Substitutions in a nanobody designed against CutA

The target was the divalent-cation tolerance protein CutA from Helicobacter: MLVLLQTTNNNKEELLNISNMLLEKRLIACAQIHKVKSAYIWLDEIIKEKEFLLNCKTDSKNLKKIYKIIRKKHSYNIPEFITIKLKNVSKPYKKWLLQSCKNKYAQRF

The starting nanobody, numbered sequentially rather than by an antibody scheme, was: QVQLVESGGGLVQAGGSLRLACIASGRSISDFLMAWFRQAPGKEREFVAAIRWIDGSTYYGESVKGRFTISRDNAKNTVYLQMNRLKPEDTAVYFCAALDGLKLNKYLPSDYQFWGQGTQVTVSS

Structure prediction before any mutation:
């Protein structure tokens, strides 16, 4: 099952390092980073800040391994880790996506 | 809001072990990411280990991974640091700290809100 995984950080370099690690391990097929303006409530105040949003396309089978990495490499105490199921993916892109996010380390043995 | 008291420091030979304790009062450690930091003379505070009560997540600094173990005791509102195979480089004042907040940096001392007084650990060669 294909998913879009999202996490945020105020440090772009951290997200780049995380995405590179995930790509090298074949845990994600691709990554995109956006600038975003975030707003949320904390201690009865609306907090507004600039962040970066990392979007990763992957197979849901990889999510446990991805979370293990993100919880340790992401500096936030409680990092955002949410997924969106992809309903429609064009056939050529879907094939590429699935092939690109196979765990090659497990199949080497 | 929460008070943290460390104990268990002391002098130990290289290769030895010590167990530090951090007793919290005023609030439950379940509200926090609980951590140990250390500071050697002339150096900045260094992240050692952290544990989140709710999911039991643990985090370790690279220099202590495999030698130190952080744990908690539900009944005693206490966090422990088991330090094995101690080296002279581990000589430092060890601080217990607590962090409450989503987007605070768990590895950065300046982001922690509550601190204990510190306990001295000295490892002789």
């Amino acid at each position: 099952m294909l998913v879009l995984l999202q996490t945020t950080n105020n440090n772009k370099e951290e997200l780049l390092n995380i995405s590179n690690m995930l790509l090298e391990k074949r845990l994600i097929a691709c990554a995109q980073i956006h600038k975003v303006k975030s707003a949320y409530i904390w201690l009865d105040e609306i907090i507004k800040e600039k962040e970066f949003l990392l979007n990763c396309k992957t197979d849901s089978k990889n999510l446990k391994k991805i979370y293990k990495i993100i919880r340790k490499k992401h500096s936030y105490n409680i990092p955002e880790f949410i997924t969106i199921k992809l309903k429609n993916v064009s056939k050529p892109y879907k094939k590429w996506l699935l092939q690109s996010c196979k765990n090659k380390y497990a199949q080497r043995f | 809001q929460v008070q943290l008291v460390e104990s268990g420091g002391g002098l130990v030979q290289a290769g030895g072990s010590l167990r530090l304790a951090c007793i919290a009062s005023g609030r439950s450690i379940s509200d926090f990411l609980m951590a140990w930091f250390r500071q050697a003379p002339g150096k900045e505070r260094e992240f050692v280990a952290a544990i989140r009560w709710i999911d039991g997540s643990t985090y370790y600094g690279e220099s202590v991974k495999g030698r130190f173990t952080i744990s908690r005791d539900n009944a005693k509102n206490t966090v422990y640091l088991q330090m094995n195979r101690l080296k002279p480089e581990d000589t430092a004042v060890y601080f217990c700290a607590a962090l409450d907040g989503l987007k605070l940096n768990k590895y950065l001392p300046s982001d922690y809100q509550f601190w204990g007084q510190g306990t001295q650990v000295t490892v002789s060669s």

The structures and outcomes that follow were all computed predictions, not measurements.

1. We begin with R52Q+N105H+Y107D. In the binder's CDR2, Arg52 hydrogen-bonded to target Asn77. In CDR3, Asn105 and Tyr107 rested against target Ser75, and Tyr107 also bonded to the backbone of target Lys72. In the prediction, this variant underperformed the parent sequence. Gln52 kept its bonds and His105 added others, to target Asn10 and Ser75, but Asp107 only grazed Ser75, and other CDR3 bonds disappeared. Those losses may have outweighed the gains.

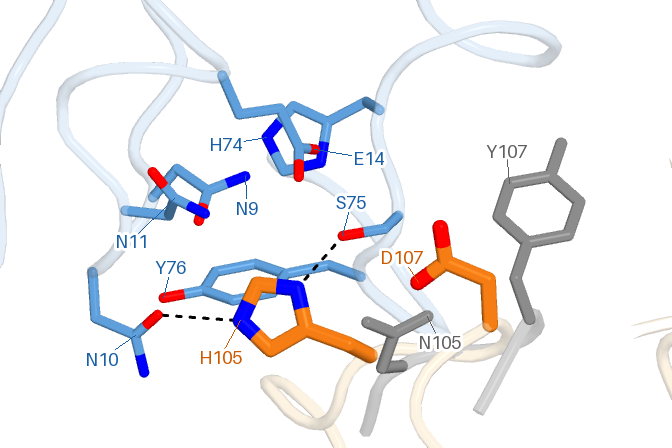
N105H and Y107D, with old side chains gray, new ones orange and target residues, including Asn10, Ser75 and Tyr76, blue. In every panel, a dashed line is a polar contact in that particular model; a bond that most other predictions lack is treated as absent in the text.

2. D55H+Y59D changed CDR2, where Asp55 brushed target Tyr67 and Tyr59 leaned on target Lys72. I'd call it a heavy loser for predicted binding. The variant could not be placed reliably on the target, leaving no contacts to explain the drop.

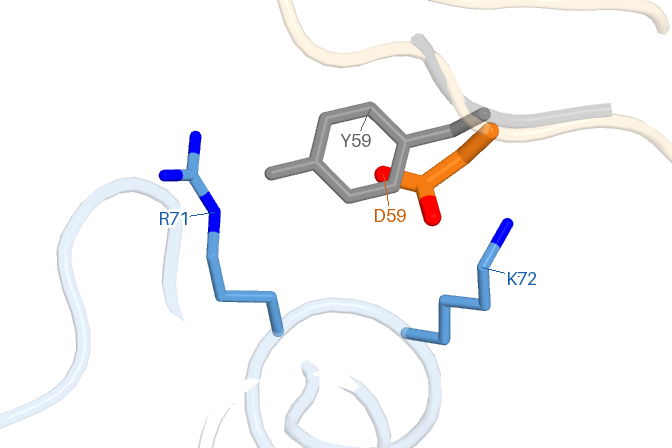
Y59D beside target Arg71 and Lys72.

3. Next came S57R+L99F+L104T. Ser57 in CDR2 hydrogen-bonded to target Arg71, while in CDR3, Leu99 lay against target Asn77 and Leu104 bonded to it, backbone to backbone. With these substitutions, the binder was predicted to bind far less avidly. No dependable pose emerged. Arg57 might have been repelled by target Arg71, though the CDR3 changes could equally have been responsible.

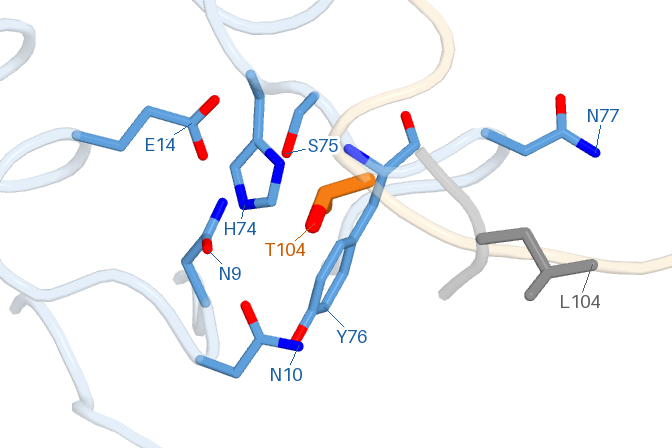
L104T, overlaid on the parent's pose, near target Ser75, Tyr76 and Asn77.

4. R52Y+Y59K+K106Y replaced the CDR2 partners of target Asn77 and Lys72, along with Lys106 in CDR3, which bonded to the target backbone at Arg71, His74, Ser75 and Tyr76. With the parent sequence as the baseline, predicted affinity fell sharply. The binding mode was uncertain. Lysine's flexible, charged tip suits a cluster of backbone carbonyls, and tyrosine probably could not imitate it, although that substitution was not tested alone.

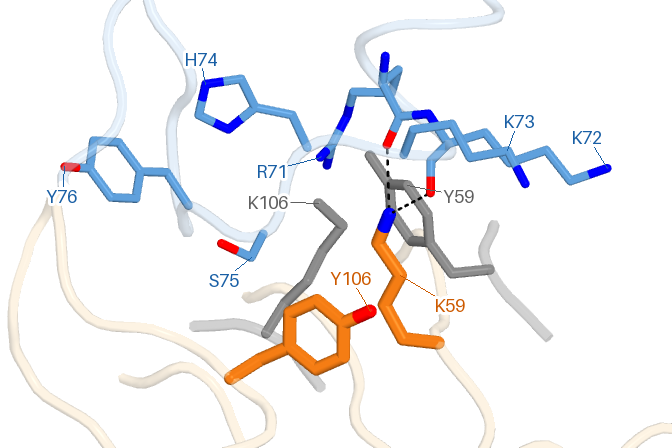
K106Y and Y59K along the target stretch from Arg71 to Tyr76.

5. L99F+L104Y put aromatic rings in place of the two CDR3 leucines that met target Asn77 through packing and a backbone bond, respectively. Carrying this pair, the binder formed a much weaker modelled interaction than the parent sequence did. Its position on the target was unresolved, and this variant alone could not tell us which ring mattered.

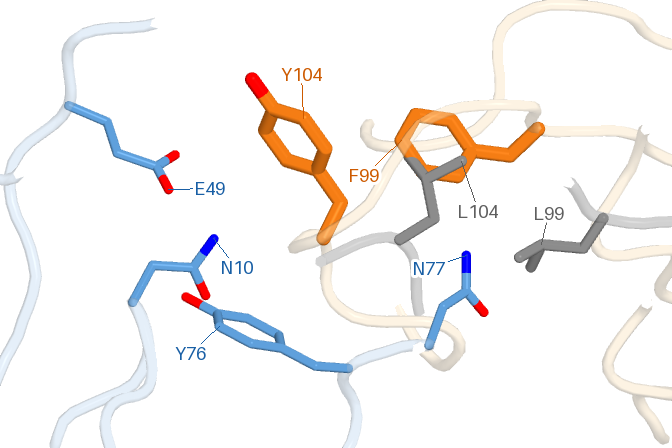
L104Y and L99F with target Asn10, Glu49, Tyr76 and Asn77.

6. Y59W+L104Q+K106M enlarged the CDR2 ring lying on target Lys72 and changed two CDR3 residues that bonded to the target backbone between Arg71 and Asn77. This variant was expected to bind far less tightly than the parent sequence. It gave no trustworthy complex. Methionine has roughly lysine's length but cannot donate side-chain hydrogen bonds, which again made binder position 106 a suspect.

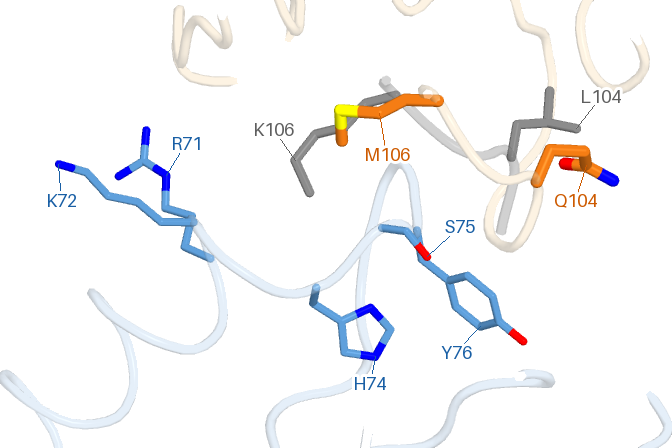
K106M and L104Q near target Arg71, His74, Ser75 and Tyr76.

7. Then came L104Y alone, at the CDR3 position whose backbone paired with that of target Asn77. The binder bearing it was predicted to perform about like the parent sequence, which was retained. Tyr104 made the same bond, as one might expect of a main-chain contact. That pointed to L99F, alone or together with the tyrosine, as the trouble in variant 5.

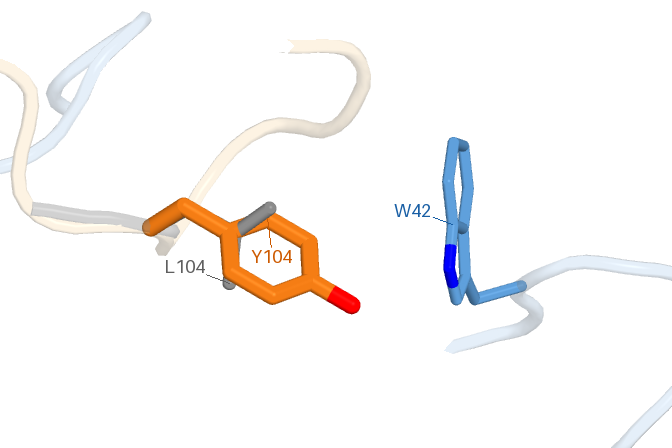
L104Y with target Trp42.

8. R52W+G101Q altered two hydrogen-bond partners of target Asn77: Arg52 in CDR2 and, through its backbone, Gly101 in CDR3. On the prediction, I'd call this a loser by a wide margin. No convincing pose was found. Tryptophan may have been too bulky, or the loop may have needed glycine's small size and conformational freedom.

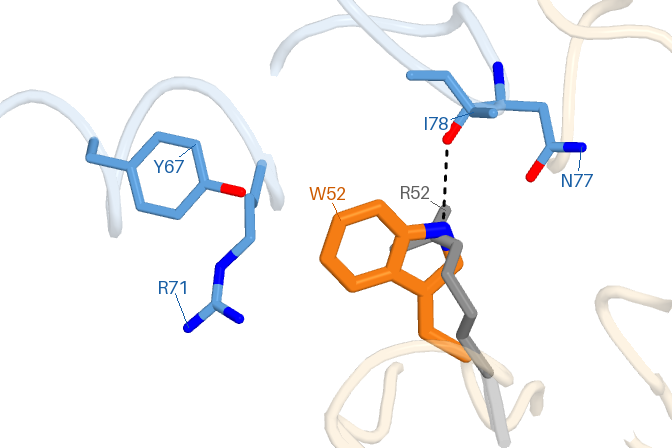
R52W among target Tyr67, Arg71, Asn77 and Ile78.

9. L102A shortened a CDR3 leucine that nestled against target Trp42 and Ile78 and made backbone bonds to target Asn77 and Ile78. With alanine, the binder was predicted to bind more avidly, and this became the parent sequence. Ala102 kept the backbone bonds and the Ile78 contact but gave up Trp42. A lost contact hardly explains a gain; perhaps the smaller side chain let the loop settle more comfortably.

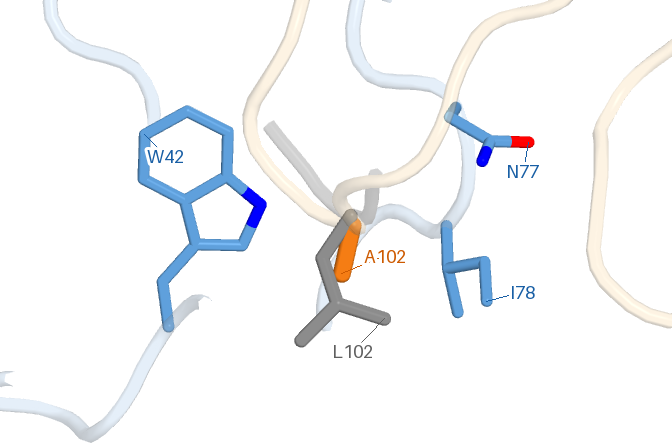
L102A beside target Trp42, Asn77 and Ile78.

10. R52D+A102K reversed a charge in CDR2 and introduced one in CDR3. Both old residues bonded to target Asn77 and, in this parent, touched target Ile78. Against that baseline, the pair greatly lowered computed affinity. Without a reliable structure, I can only suggest that these charges were costly to bury beside the target's hydrophobic Ile78.

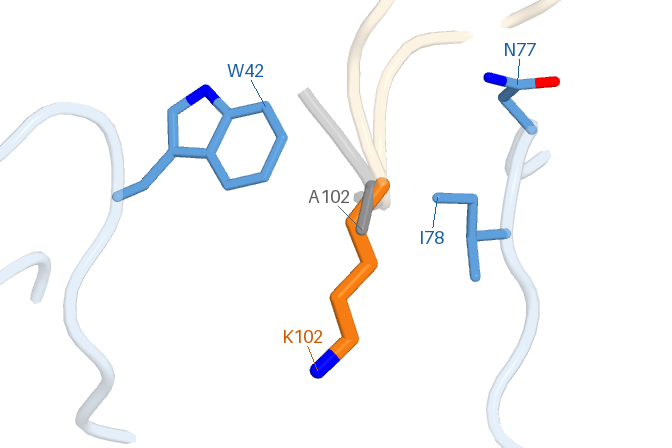
A102K near target Trp42, Asn77 and Ile78.

11. G101Q+K103R stayed within CDR3. Gly101 bonded to target Asn77, while Lys103 lay against target Tyr40 and Tyr76 and formed a salt bridge with target Glu51. Carrying these substitutions, the binder formed a far weaker predicted interaction than its parent. The pose was indeterminate. Keeping a positive charge was not enough: arginine's broader tip may have fitted poorly, or G101Q, shared with variant 8, may have disturbed the loop.

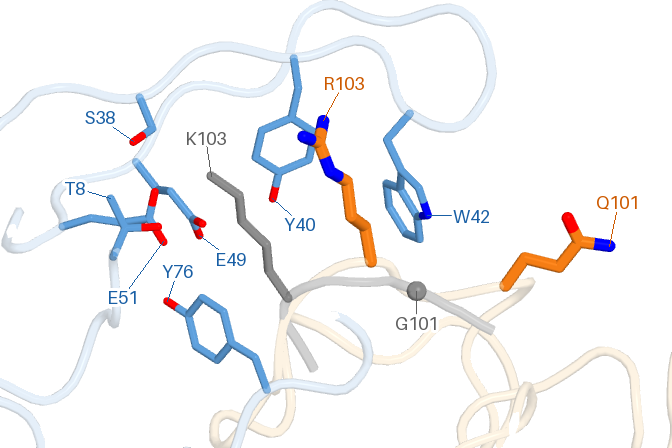
K103R and G101Q with target Tyr40, Trp42, Glu49, Glu51 and Tyr76.

12. Now consider R52Q+S57F+D100L. In CDR2, Arg52 engaged target Asn77 and Ile78, and Ser57 by now only skimmed target Arg71. In CDR3, the backbone of Asp100 bonded to target Trp42. This variant was expected to bind more tightly than the parent sequence, and all three substitutions were carried forward. Gln52 still bonded to Asn77, Phe57 lay across target Arg71 and Lys72, and Leu100 pressed against Trp42. Binder Asp55 also gained a salt bridge to Arg71. Arginine and lysine have hydrocarbon stems that can support a ring, and leucine suits tryptophan's flat face, so added nonpolar contact plausibly helped, though no single substitution could be credited.

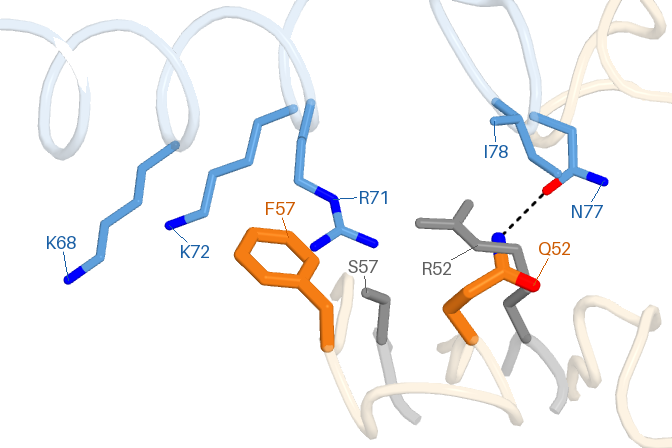
R52Q and S57F with target Lys68, Arg71, Lys72 and Asn77.

13. L33N+K106R changed Leu33 in CDR1, which sat against target Asn77, and Lys106 in CDR3, which touched that residue and bonded to the target backbone just before it. The binder bearing this pair fell far short of the parent sequence in the prediction. Asn33 still touched Asn77. Arg106 kept most of the backbone bonds but lost the one to target Arg71 and the Asn77 contact, and binder Tyr107 lost its bond to target Lys72. Arginine may have distorted this network, although a polar residue at position 33 could also have hurt.

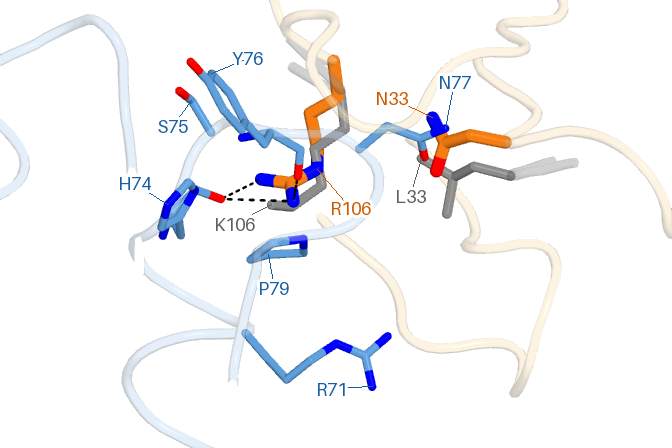
K106R and L33N around target Arg71, His74, Ser75, Tyr76 and Asn77.

14. F57I+L100S+A102L replaced the CDR2 ring on target Arg71 and Lys72, the CDR3 leucine on target Trp42 and the CDR3 alanine on target Ile78. I'd call the set a loser for modelled binding. Ile57 reached only Arg71, and Ser100 scarcely met Trp42. Leu102 added contacts with target Tyr40 and Trp42, yet leucine had already fared worse than alanine there. Thinner packing at binder positions 57 and 100 may have added to that cost.

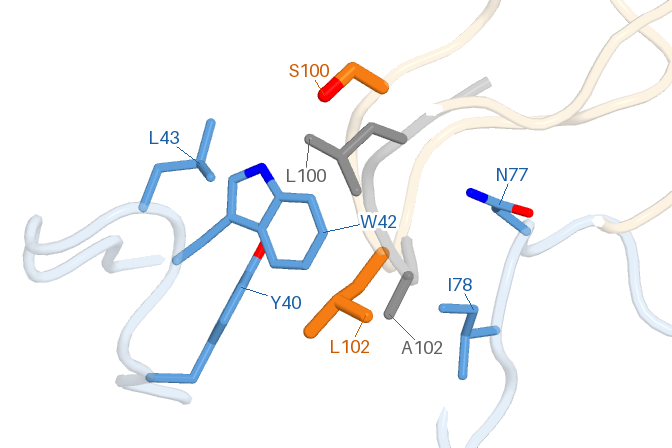
A102L and L100S near target Tyr40, Trp42 and Ile78.

15. L33V+Y59H+K103D spanned all three CDRs. Binder Leu33 touched target Asn77, Tyr59 rested on target Arg71 and Lys72, and Lys103 paired with target Glu51. With this combination, the binder was expected to bind much less avidly. It had no well-defined placement. One likely contributor was Asp103, which would replace a salt bridge with a negative charge facing target Glu49 and Glu51.

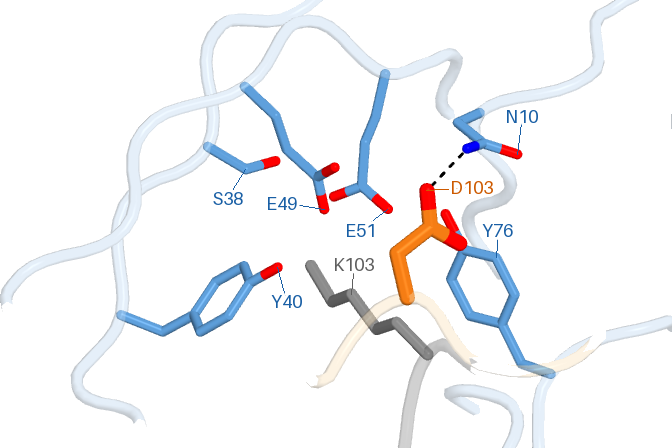
K103D among target Tyr40, Glu49, Glu51 and Tyr76.

16. L33V+Q52L+N105D altered the CDR1 leucine against target Asn77, the CDR2 glutamine bonded to it, and the CDR3 asparagine against target Ser75. Relative to the parent sequence, predicted affinity dropped steeply. The complex was too uncertain to read. Leucine's side chain cannot hydrogen-bond as glutamine's does, which offered one explanation, but L33V was also common to this variant and the previous one.

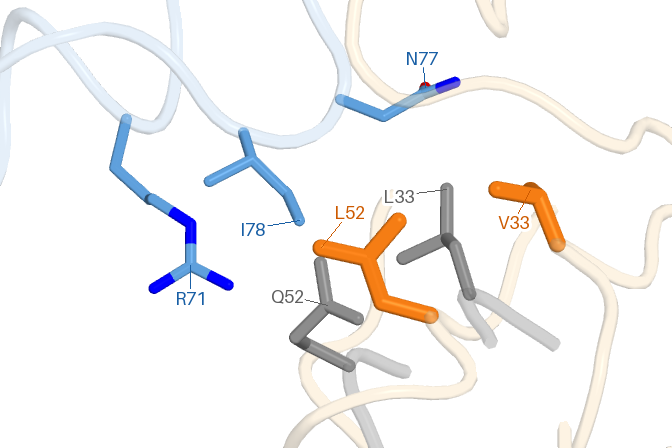
Q52L and L33V with target Arg71, Asn77 and Ile78.

17. W53G+Y59I removed two aromatic rings from CDR2. Trp53 had no consistent contact with the target, while Tyr59 lay against target Arg71 and Lys72. Carrying both substitutions, the binder formed a stronger predicted interaction and became the parent sequence. Gly53 made no stable contact either, Ile59 only brushed Arg71, and binder Gln52 gained a bond to the backbone of target Asn77. Less bulk may have let CDR2 sit better, but the contacts at the substituted positions did not explain the gain.

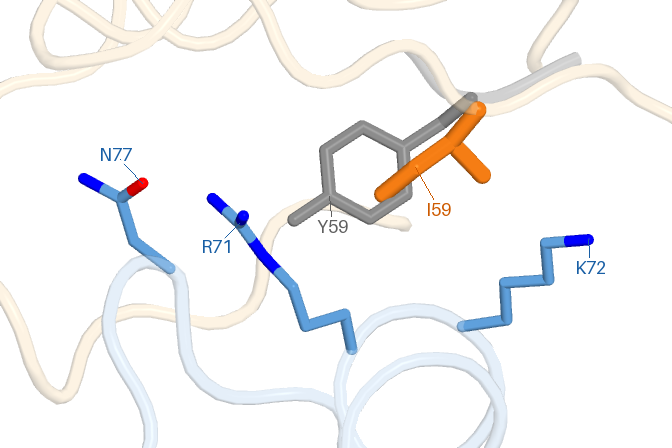
Y59I near target Arg71, Lys72 and Asn77.

18. F57W+K103Y+Q113Y changed Phe57 in CDR2, which now spanned target Lys68, Arg71 and Lys72. In CDR3, Lys103 met target Tyr40, Tyr76 and Glu51, and Gln113 lightly touched target Trp42. This variant was expected to bind much less tightly than the parent sequence. No credible binding mode emerged. Tyr103 could not have kept the salt bridge to Glu51, though either of the other rings might also have interfered.

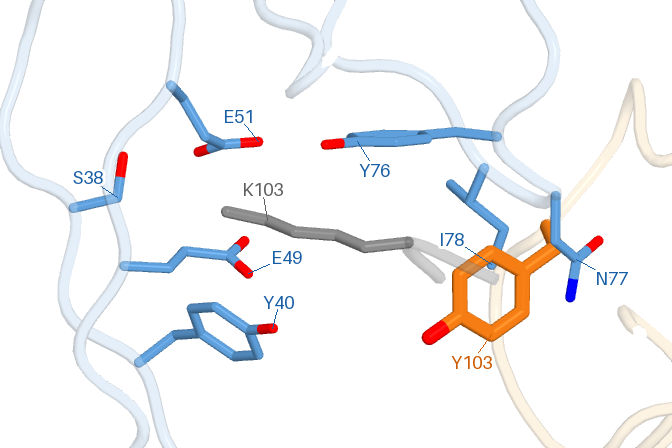
K103Y, overlaid on the parent's pose, with target Tyr40, Glu49, Glu51 and Tyr76.

The best design was variant 17, which carried R52Q+W53G+S57F+Y59I+D100L+L102A. Its interface was confidently modelled, and it was predicted to bind far better than the starting nanobody: QVQLVESGGGLVQAGGSLRLACIASGRSISDFLMAWFRQAPGKEREFVAAIQGIDGFTIYGESVKGRFTISRDNAKNTVYLQMNRLKPEDTAVYFCAALLGAKLNKYLPSDYQFWGQGTQVTVSS

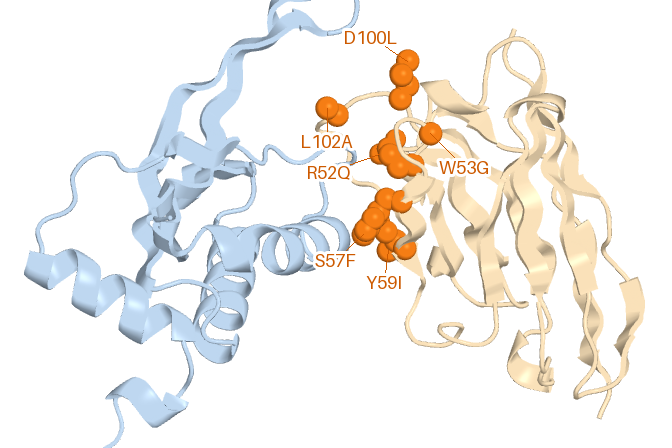
The whole final complex, with the target pale blue, the binder pale orange and side chains that differ from the start as orange spheres.

So what did this target want? Above all, the predictions favored hydrogen bonds to its loop from His74 to Ile78, centered on Asn77. The binder supplied many through the backbone of Gly101, Ala102 and Leu104; alanine was preferred to leucine at 102, while 104 also accepted tyrosine. Around that core, the best designs kept a hydrogen-bond donor at binder position 52, leucines at 33 and 99 against target Asn77, and Lys106 and Tyr107 reaching the target backbone. Binder Lys103 offered a hydrocarbon stem to target Tyr40 and Tyr76 and a positive charge to target Glu51.

At the edges, the predictions favored a combination of binder Phe57 across the target's Lys68, Arg71 and Lys72, binder Asp55 paired with that arginine, and binder Leu100 on target Trp42, with less bulk at binder positions 53 and 59. They disfavored variants that replaced Lys103 or Lys106, even with arginine, that gave position 101 a side chain, that put phenylalanine at 99 or aspartate at 107, or that changed Leu33. Most of those substitutions came in groups, so I'd take them as cautions rather than rules for single residues.